# Nanobody variants against a DnaA N-terminal domain-containing protein

The target is a DnaA N-terminal domain-containing protein from Bacillaceae.

Target sequence: MSQIWTSVKERLREEMEKQSYKTWIENTLAAINEDDLIIYCDNEFQRDWLEKQYIDLIFHTVKVITGQTYEIYFEVKSKDSLIGSVDDMDTLRKKVTDLEKSMKALEERLRRLEGTGSSTH

Starting nanobody, numbered sequentially along the chain: EVQLVESGGGLVQAGGSLRLSCAASGFTRSTNTMGWYRQAPGKQRVVVASILSSGRTLYPDSVKGRFTISRDNAKNTVYLQMNSLKPEDTAVYYCAKGDSGTHFYTHWGQGTQVTVSS

Folding the sequences together gives this model.
């Protein structure tokens, strides 16, 4: 899935000035759903900048790499949707573990409150 | 109405060169993304060159270094210089034009035949 975006990013690295690539493209991720390519950015400024300044370059680079036409969308990463590297996966695993602990603690507190005889549903 | 007319195709020996032209008429904007595609018999149409509104050019690896797209905005004409031609470059070559409001190519020419003999 991201193999296409990896290949496209490699070509963009060759086509763009080095600092522009590092600033705007290097940290992006992407997903493909049928004919849609969704590019994930760190923030709204990056998303808006890519959409205004680099959409044509990205669209046509994707076309020359893949031979296919994709609809290109830019979105901002949510903190819960950042997945893509081994280091990212370890961080995500820790967050999931912490959330599971918090949920279990909250569930135990809820059971205690319900067990004290609340008449309210 | 937008019309695109390709010219410059023909028969050429392997290793030779051809220059294709695509004259655009019937539109008022001088800088749109344009490209060249080719279609060999029994195969799907594929891109071989793009020139963006910025002037940047893009090529698939199969032709990079051998093909060069260029544009003369005053004449509304796009060119494809094809060097070091190979028999696998044999195809009908099409010029295409996009709209700056969309990323799709919206207008196509009728095509010009290029045949590269071994």
């Amino acid at each position: 899935m991201s193999q296409i975006w990896t290949s496209v990013k490699e070509r963009l690295r060759e086509e763009m000035e080095k600092q522009s690539y590092k600033t705007w493209i290097e940290n992006t991720l992407a997903a493909i759903n049928e004919d849609d390519l969704i590019i994930y950015c760190d923030n709204e400024f990056q998303r808006d900048w890519l959409e205004k300044q680099y959409i044509d370059l990205i669209f046509h680079t994707v076309k020359v790499i893949t031979g296919q036409t994709y609809e290109i969308y830019f979105e901002v990463k949510s903190k819960d949707s950042l997945i893509g590297s081994v280091d990212d996966m370890d961080t995500l695993r820790k967050k999931v573990t912490d959330l599971e602990k918090s949920m279990k603690a909250l569930e135990e507190r809820l059971r205690r409150l319900e067990g004290t005889g609340s008449s309210t549903h | 109405e937008v019309q695109l007319v390709e010219s410059g195709g023909g028969l050429v020996q392997a290793g030779g060169s051809l220059r294709l032209s695509c004259a655009a008429s019937g539109f008022t904007r001088s800088t749109n993304t344009m490209g060249w595609y080719r279609q060999a018999p029994g195969k799907q149409r594929v891109v071989v060159a793009s020139i963006l509104s910025s002037g940047r050019t893009l090529y698939p690896d199969s032709v990079k270094g051998r093909f060069t797209i260029s544009r003369d905005n005053a004449k509304n004409t796009v060119y494809l210089q094809m060097n070091s031609l190979k028999p696998e470059d044999t195809a009908v070559y099409y010029c295409a034009k996009g709209d700056s409001g969309t990323h799709f190519y919206t207008h196509w020419g009728q095509g010009t035949q290029v045949t590269v003999s071994s």

Every structure and shift in binding described here is predicted, not measured.

1. The model suggests that F104→D, in CDR3, leaves affinity far higher than before. The phenylalanine rests against target E71, whereas the aspartate lies against target F59 and forms a salt bridge with target K63. Binder Y37 loses its hydrogen bond to that lysine, but the new charge pair seems to more than compensate. This variant becomes the current lead.

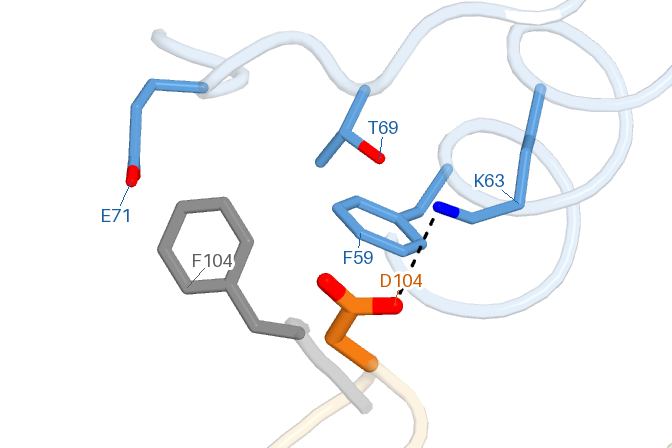
F104→D beside target F59, K63, T69 and E71, with the old side chain gray, the new one orange and target residues blue. Throughout, dashed lines are the polar contacts of just the one model drawn; the text goes by what most predictions agree on, which may be fewer bonds.

2. With Y105→L, in CDR3, predicted binding suffers. Tyrosine spans target H60 and K63, while leucine reaches only H60. Binder Y37 regains its hydrogen bond to target K63, which apparently does not make up for losing the broad ring. The change is dropped.

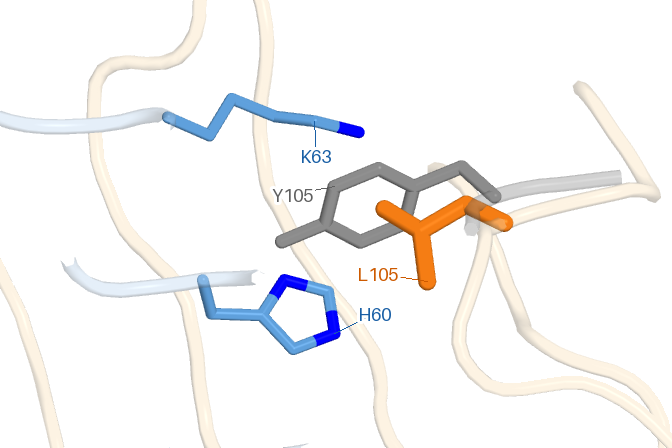
Y105→L beside target H60 and K63.

3. Modelled engagement by the G101→S + D104→Y variant wanes sharply. CDR3 position 101 has no stable target contact either way. Y104 trades the salt bridge to target K63 for a hydrogen bond to target E71, while binder H103 loses its backbone hydrogen bond to target H60 and binder Y105 leaves K63. The contacts point to position 104, though this pair cannot settle it. Neither change is kept.

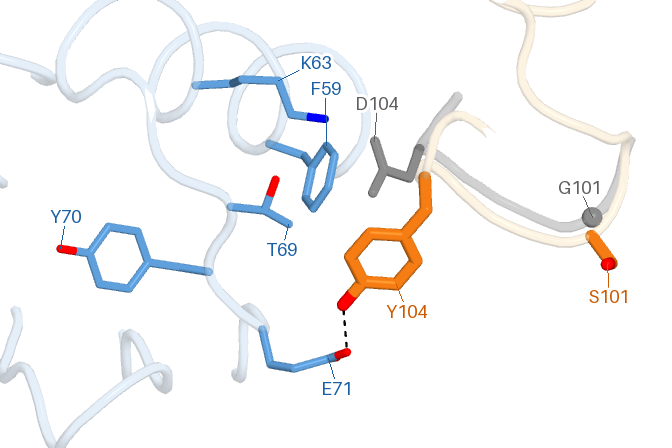
G101→S + D104→Y with target F59, K63 and E71.

4. L58→Y + H103→F is predicted to give a much poorer binder than the current lead. In the lead, CDR2 L58 sits among target E15, L57, H60 and V64, and CDR3 H103 lies against target I55, D56 and F59. The variant cannot be placed reliably on the target, so there are no new contacts to show which change is responsible. Both are discarded.

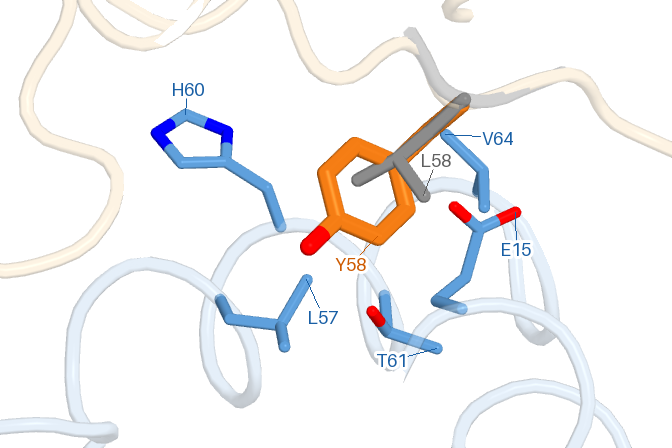
L58→Y, overlaid on the earlier design's pose, with target E15, L57, H60 and V64.

5. The model suggests that H103→F alone lowers affinity. Phenylalanine preserves the contacts with target I55, D56 and F59 and the backbone hydrogen bond to target H60. Its ring has no nitrogen to hydrogen-bond with D56, which probably accounts for the loss. Histidine stays.

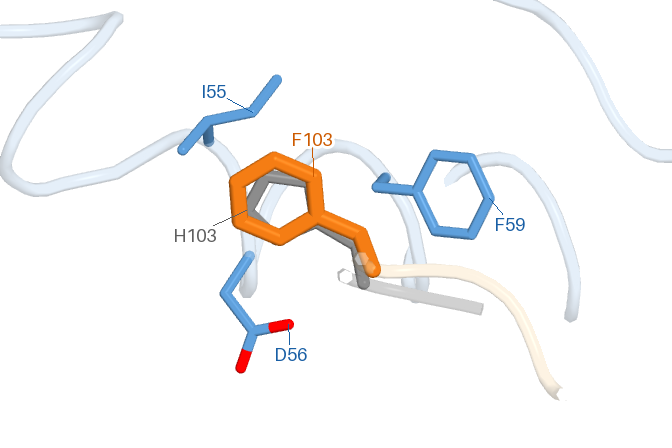
H103→F beside target I55, D56 and F59.

6. With T33→D, in CDR1, computed binding suffers badly. Threonine sits against target H60, and the aspartate variant has no dependable binding pose. Placing a negative charge near target D56 could be the problem, but that is only an inference. The lead is unchanged.

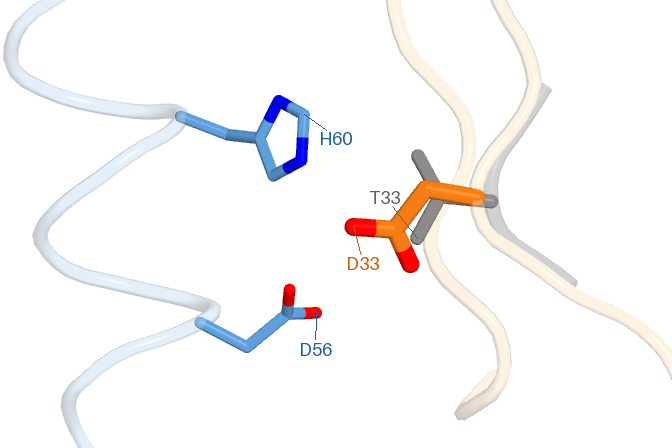
T33→D, overlaid on the earlier design's pose, with target D56 and H60.

7. Predicted engagement by the R56→T variant strengthens. This CDR2 arginine leans on target L57, whereas threonine only grazes target E15 and L57. The contacts do not explain the gain, although a short side chain may cost less to hold still than a long, flexible one. The current lead now carries F104→D + R56→T.

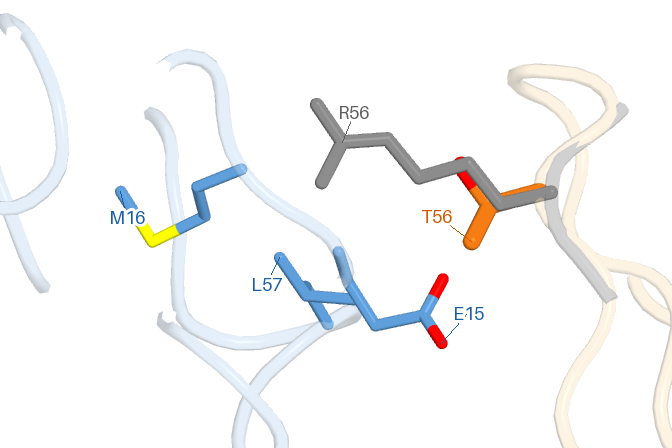
R56→T beside target E15, M16 and L57.

8. L58→Q is expected to make a far poorer binder than the current lead. Glutamine retains leucine's contacts with target E15, H60 and V64 and even adds hydrogen bonds to target E15 and T61. An amide must shed water to enter an interface, and here the new bonds probably do not repay that cost or replace leucine's hydrophobic fit. Leucine is retained.

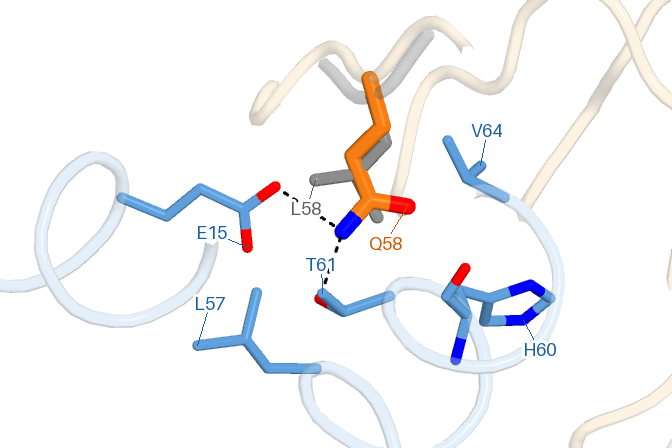
L58→Q among target E15, H60, T61 and V64.

9. The model suggests that Y59→V + H103→W leaves affinity lower than before. CDR2 position 59 hydrogen-bonds to target R11 through its backbone with either side chain. W103 still touches target I55 and F59 and keeps the backbone bond to target H60, but lacks the hydrogen bond to target D56. That echoes H103→F and makes tryptophan the likelier cause, without clearing valine. Neither goes forward.

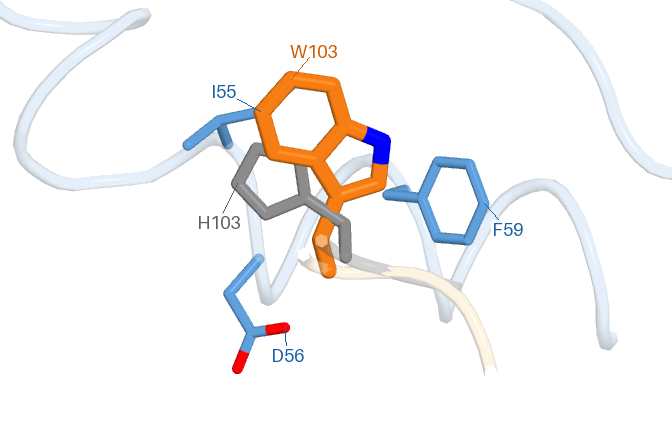
H103→W beside target I55, D56 and F59.

10. With D104→Y alone, predicted binding suffers heavily. Tyrosine contacts target F59 and T69 and hydrogen-bonds to target E71, but gives up the salt bridge to target K63. A large loss therefore does not require the G101→S of variant 3. Both aromatics tried here fall well behind aspartate, suggesting that charge matters more than surface area. D104 stays.

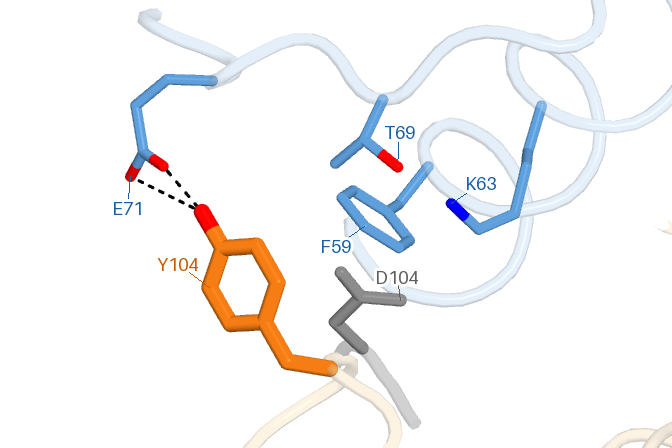
D104→Y beside target F59, K63, T69 and E71.

11. Computed engagement by the R29→V + G98→A variant intensifies. CDR1 position 29 makes no lasting target contact before or after, and CDR3 position 98 goes from none to a light brush with target H60. So little contact hardly explains the result. Alanine might steady the loop by restricting its backbone, but neither change can be credited separately. Both join the current lead.

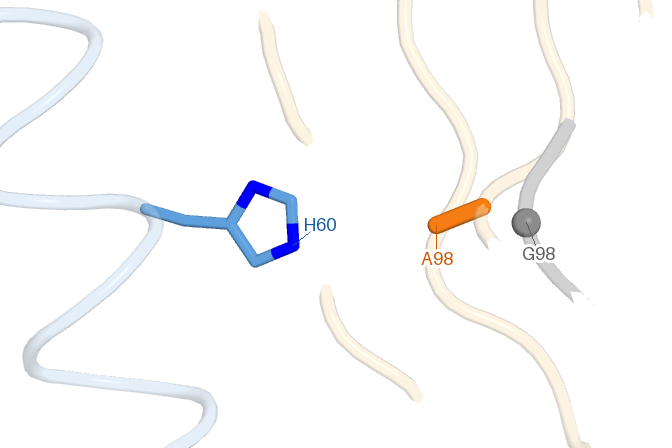
G98→A beside target H60.

12. T33→Q is predicted to yield a poorer binder than the current lead. In this lead, threonine hydrogen-bonds to target D56 and rests on target H60. Glutamine does both and also presses against D56, while binder H103 loses its own packing there. The longer side chain may be crowding a useful neighbor, and it is not kept.

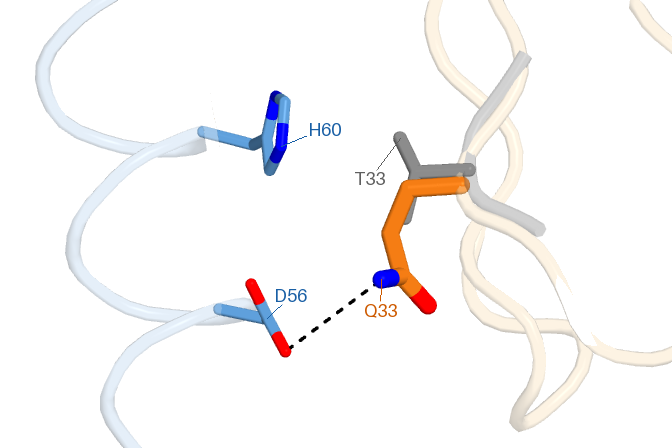
T33→Q beside target D56 and H60.

13. The model suggests that T33→L + L52→R leaves affinity far lower, and it finds no trustworthy pose. Leucine cannot supply the side-chain hydrogen bonding that threonine offers target D56. Arginine brings length and charge to a CDR2 site where L52 fits against target L57 and H60. Either could be harmful, and both are dropped.

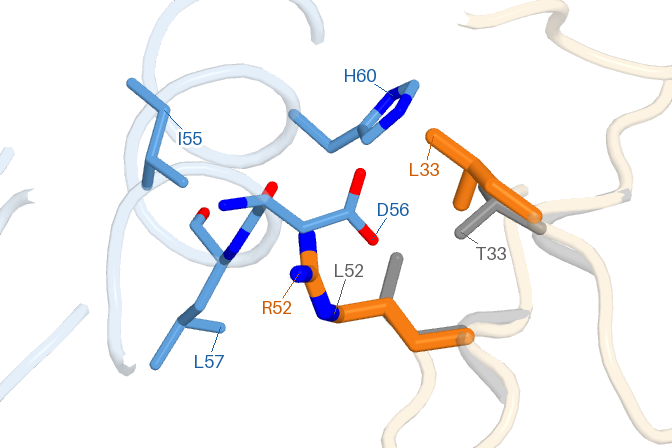
T33→L + L52→R, overlaid on the earlier design's pose, with target D56, L57 and H60.

14. With S50→I, in CDR2, predicted binding is essentially unaffected. Serine only skims target H60 and V64, isoleucine settles against both, and binder Y105 gains a hydrogen bond to H60. There seems to be room for the larger residue, but the added contacts bring no clear benefit. The lead keeps serine.

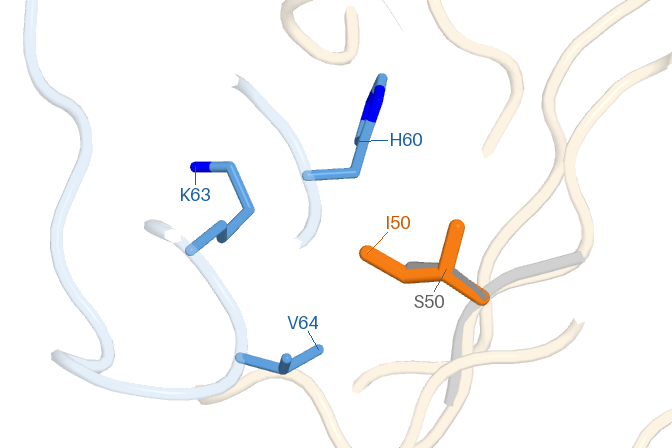
S50→I beside target H60, K63 and V64.

15. Modelled engagement by the S50→G + Y105→K variant falls steeply, and its placement on the target is uncertain. Glycine removes a side chain with only faint contacts. Lysine replaces the ring lying across target H60 and K63 with a positive charge that K63 could repel. That looks the more likely cause, though a looser backbone at position 50 may contribute. Neither is adopted.

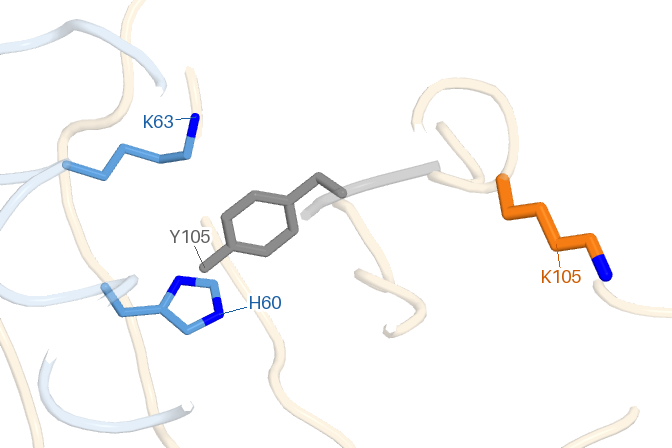
Y105→K, overlaid on the earlier design's pose, with target H60 and K63.

16. Y59→I is expected to bind about on par with the current lead. Tyrosine makes only glancing contact with target R11 and V64 in this lead, and isoleucine hydrogen-bonds to R11 through its backbone. That bond needs no particular side chain, so the ring probably contributes little. Tyrosine remains.

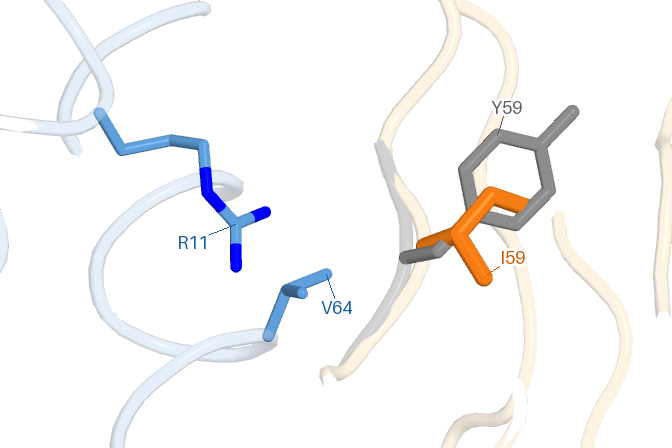
Y59→I beside target R11 and V64.

17. The model suggests that L58→Y alone leaves affinity far lower than before. Leucine nestles among target E15, H60 and V64, while the tyrosine variant has no reliable pose, so this change could by itself account for variant 4. Taken with L58→Q, it suggests a site suited to a nonpolar side chain of moderate size. Leucine stays.

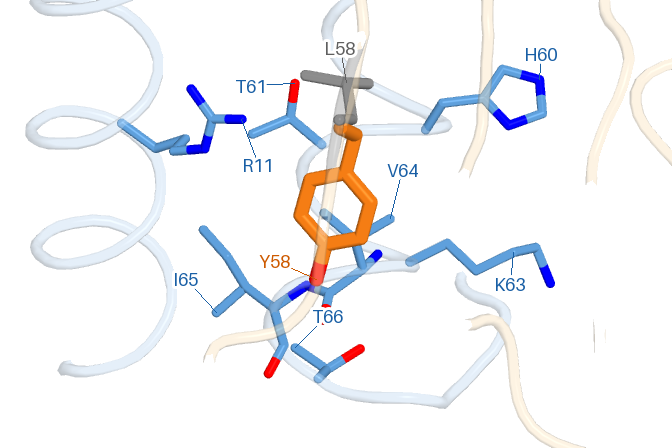
L58→Y, overlaid on the earlier design's pose, with target H60, T61, K63 and V64.

The best design overall is variant 11, which carries R29→V + R56→T + G98→A + F104→D and is predicted to bind far better than the starting nanobody.

Final sequence: EVQLVESGGGLVQAGGSLRLSCAASGFTVSTNTMGWYRQAPGKQRVVVASILSSGTTLYPDSVKGRFTISRDNAKNTVYLQMNSLKPEDTAVYYCAKADSGTHDYTHWGQGTQVTVSS

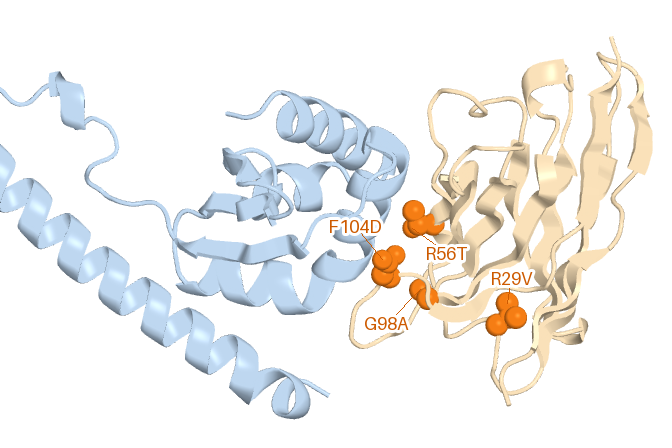
The whole final complex, with the target pale blue, the binder pale orange and the side chains that differ from the start as orange spheres.

The predictions favor a binder that covers the target's helical face from I55 to V64 and matches its charged residues with polar partners. In CDR3, that means aspartate at 104 to pair with target K63, histidine at 103 to lie on target I55 and F59 while hydrogen-bonding to D56, and tyrosine at 105 across target H60 and K63. In CDR1, position 33 does best with the small, neutral threonine beside target D56 and H60.

The favored hydrophobic contacts come from CDR2, with binder L58 against target H60 and V64 and binder L52 against target L57 and H60, although L52 is never changed alone. In the framework, binder V47 and P60 touch target V64, and binder K64 forms a salt bridge with target E14, but none of these is varied. Threonine is preferred to arginine at binder position 56, V29 and A98 are supported only as a pair, and positions 50 and 59 accept isoleucine without benefit.

The predictions argue against aromatics at 104, rings at 103 that lose the bond to target D56, leucine at 105, acidic or longer residues at 33, and polar or bulky ones at 58. They also discourage judging a change by the contacts it adds, since glutamine at 33 or 58 gains contacts and still lowers predicted binding.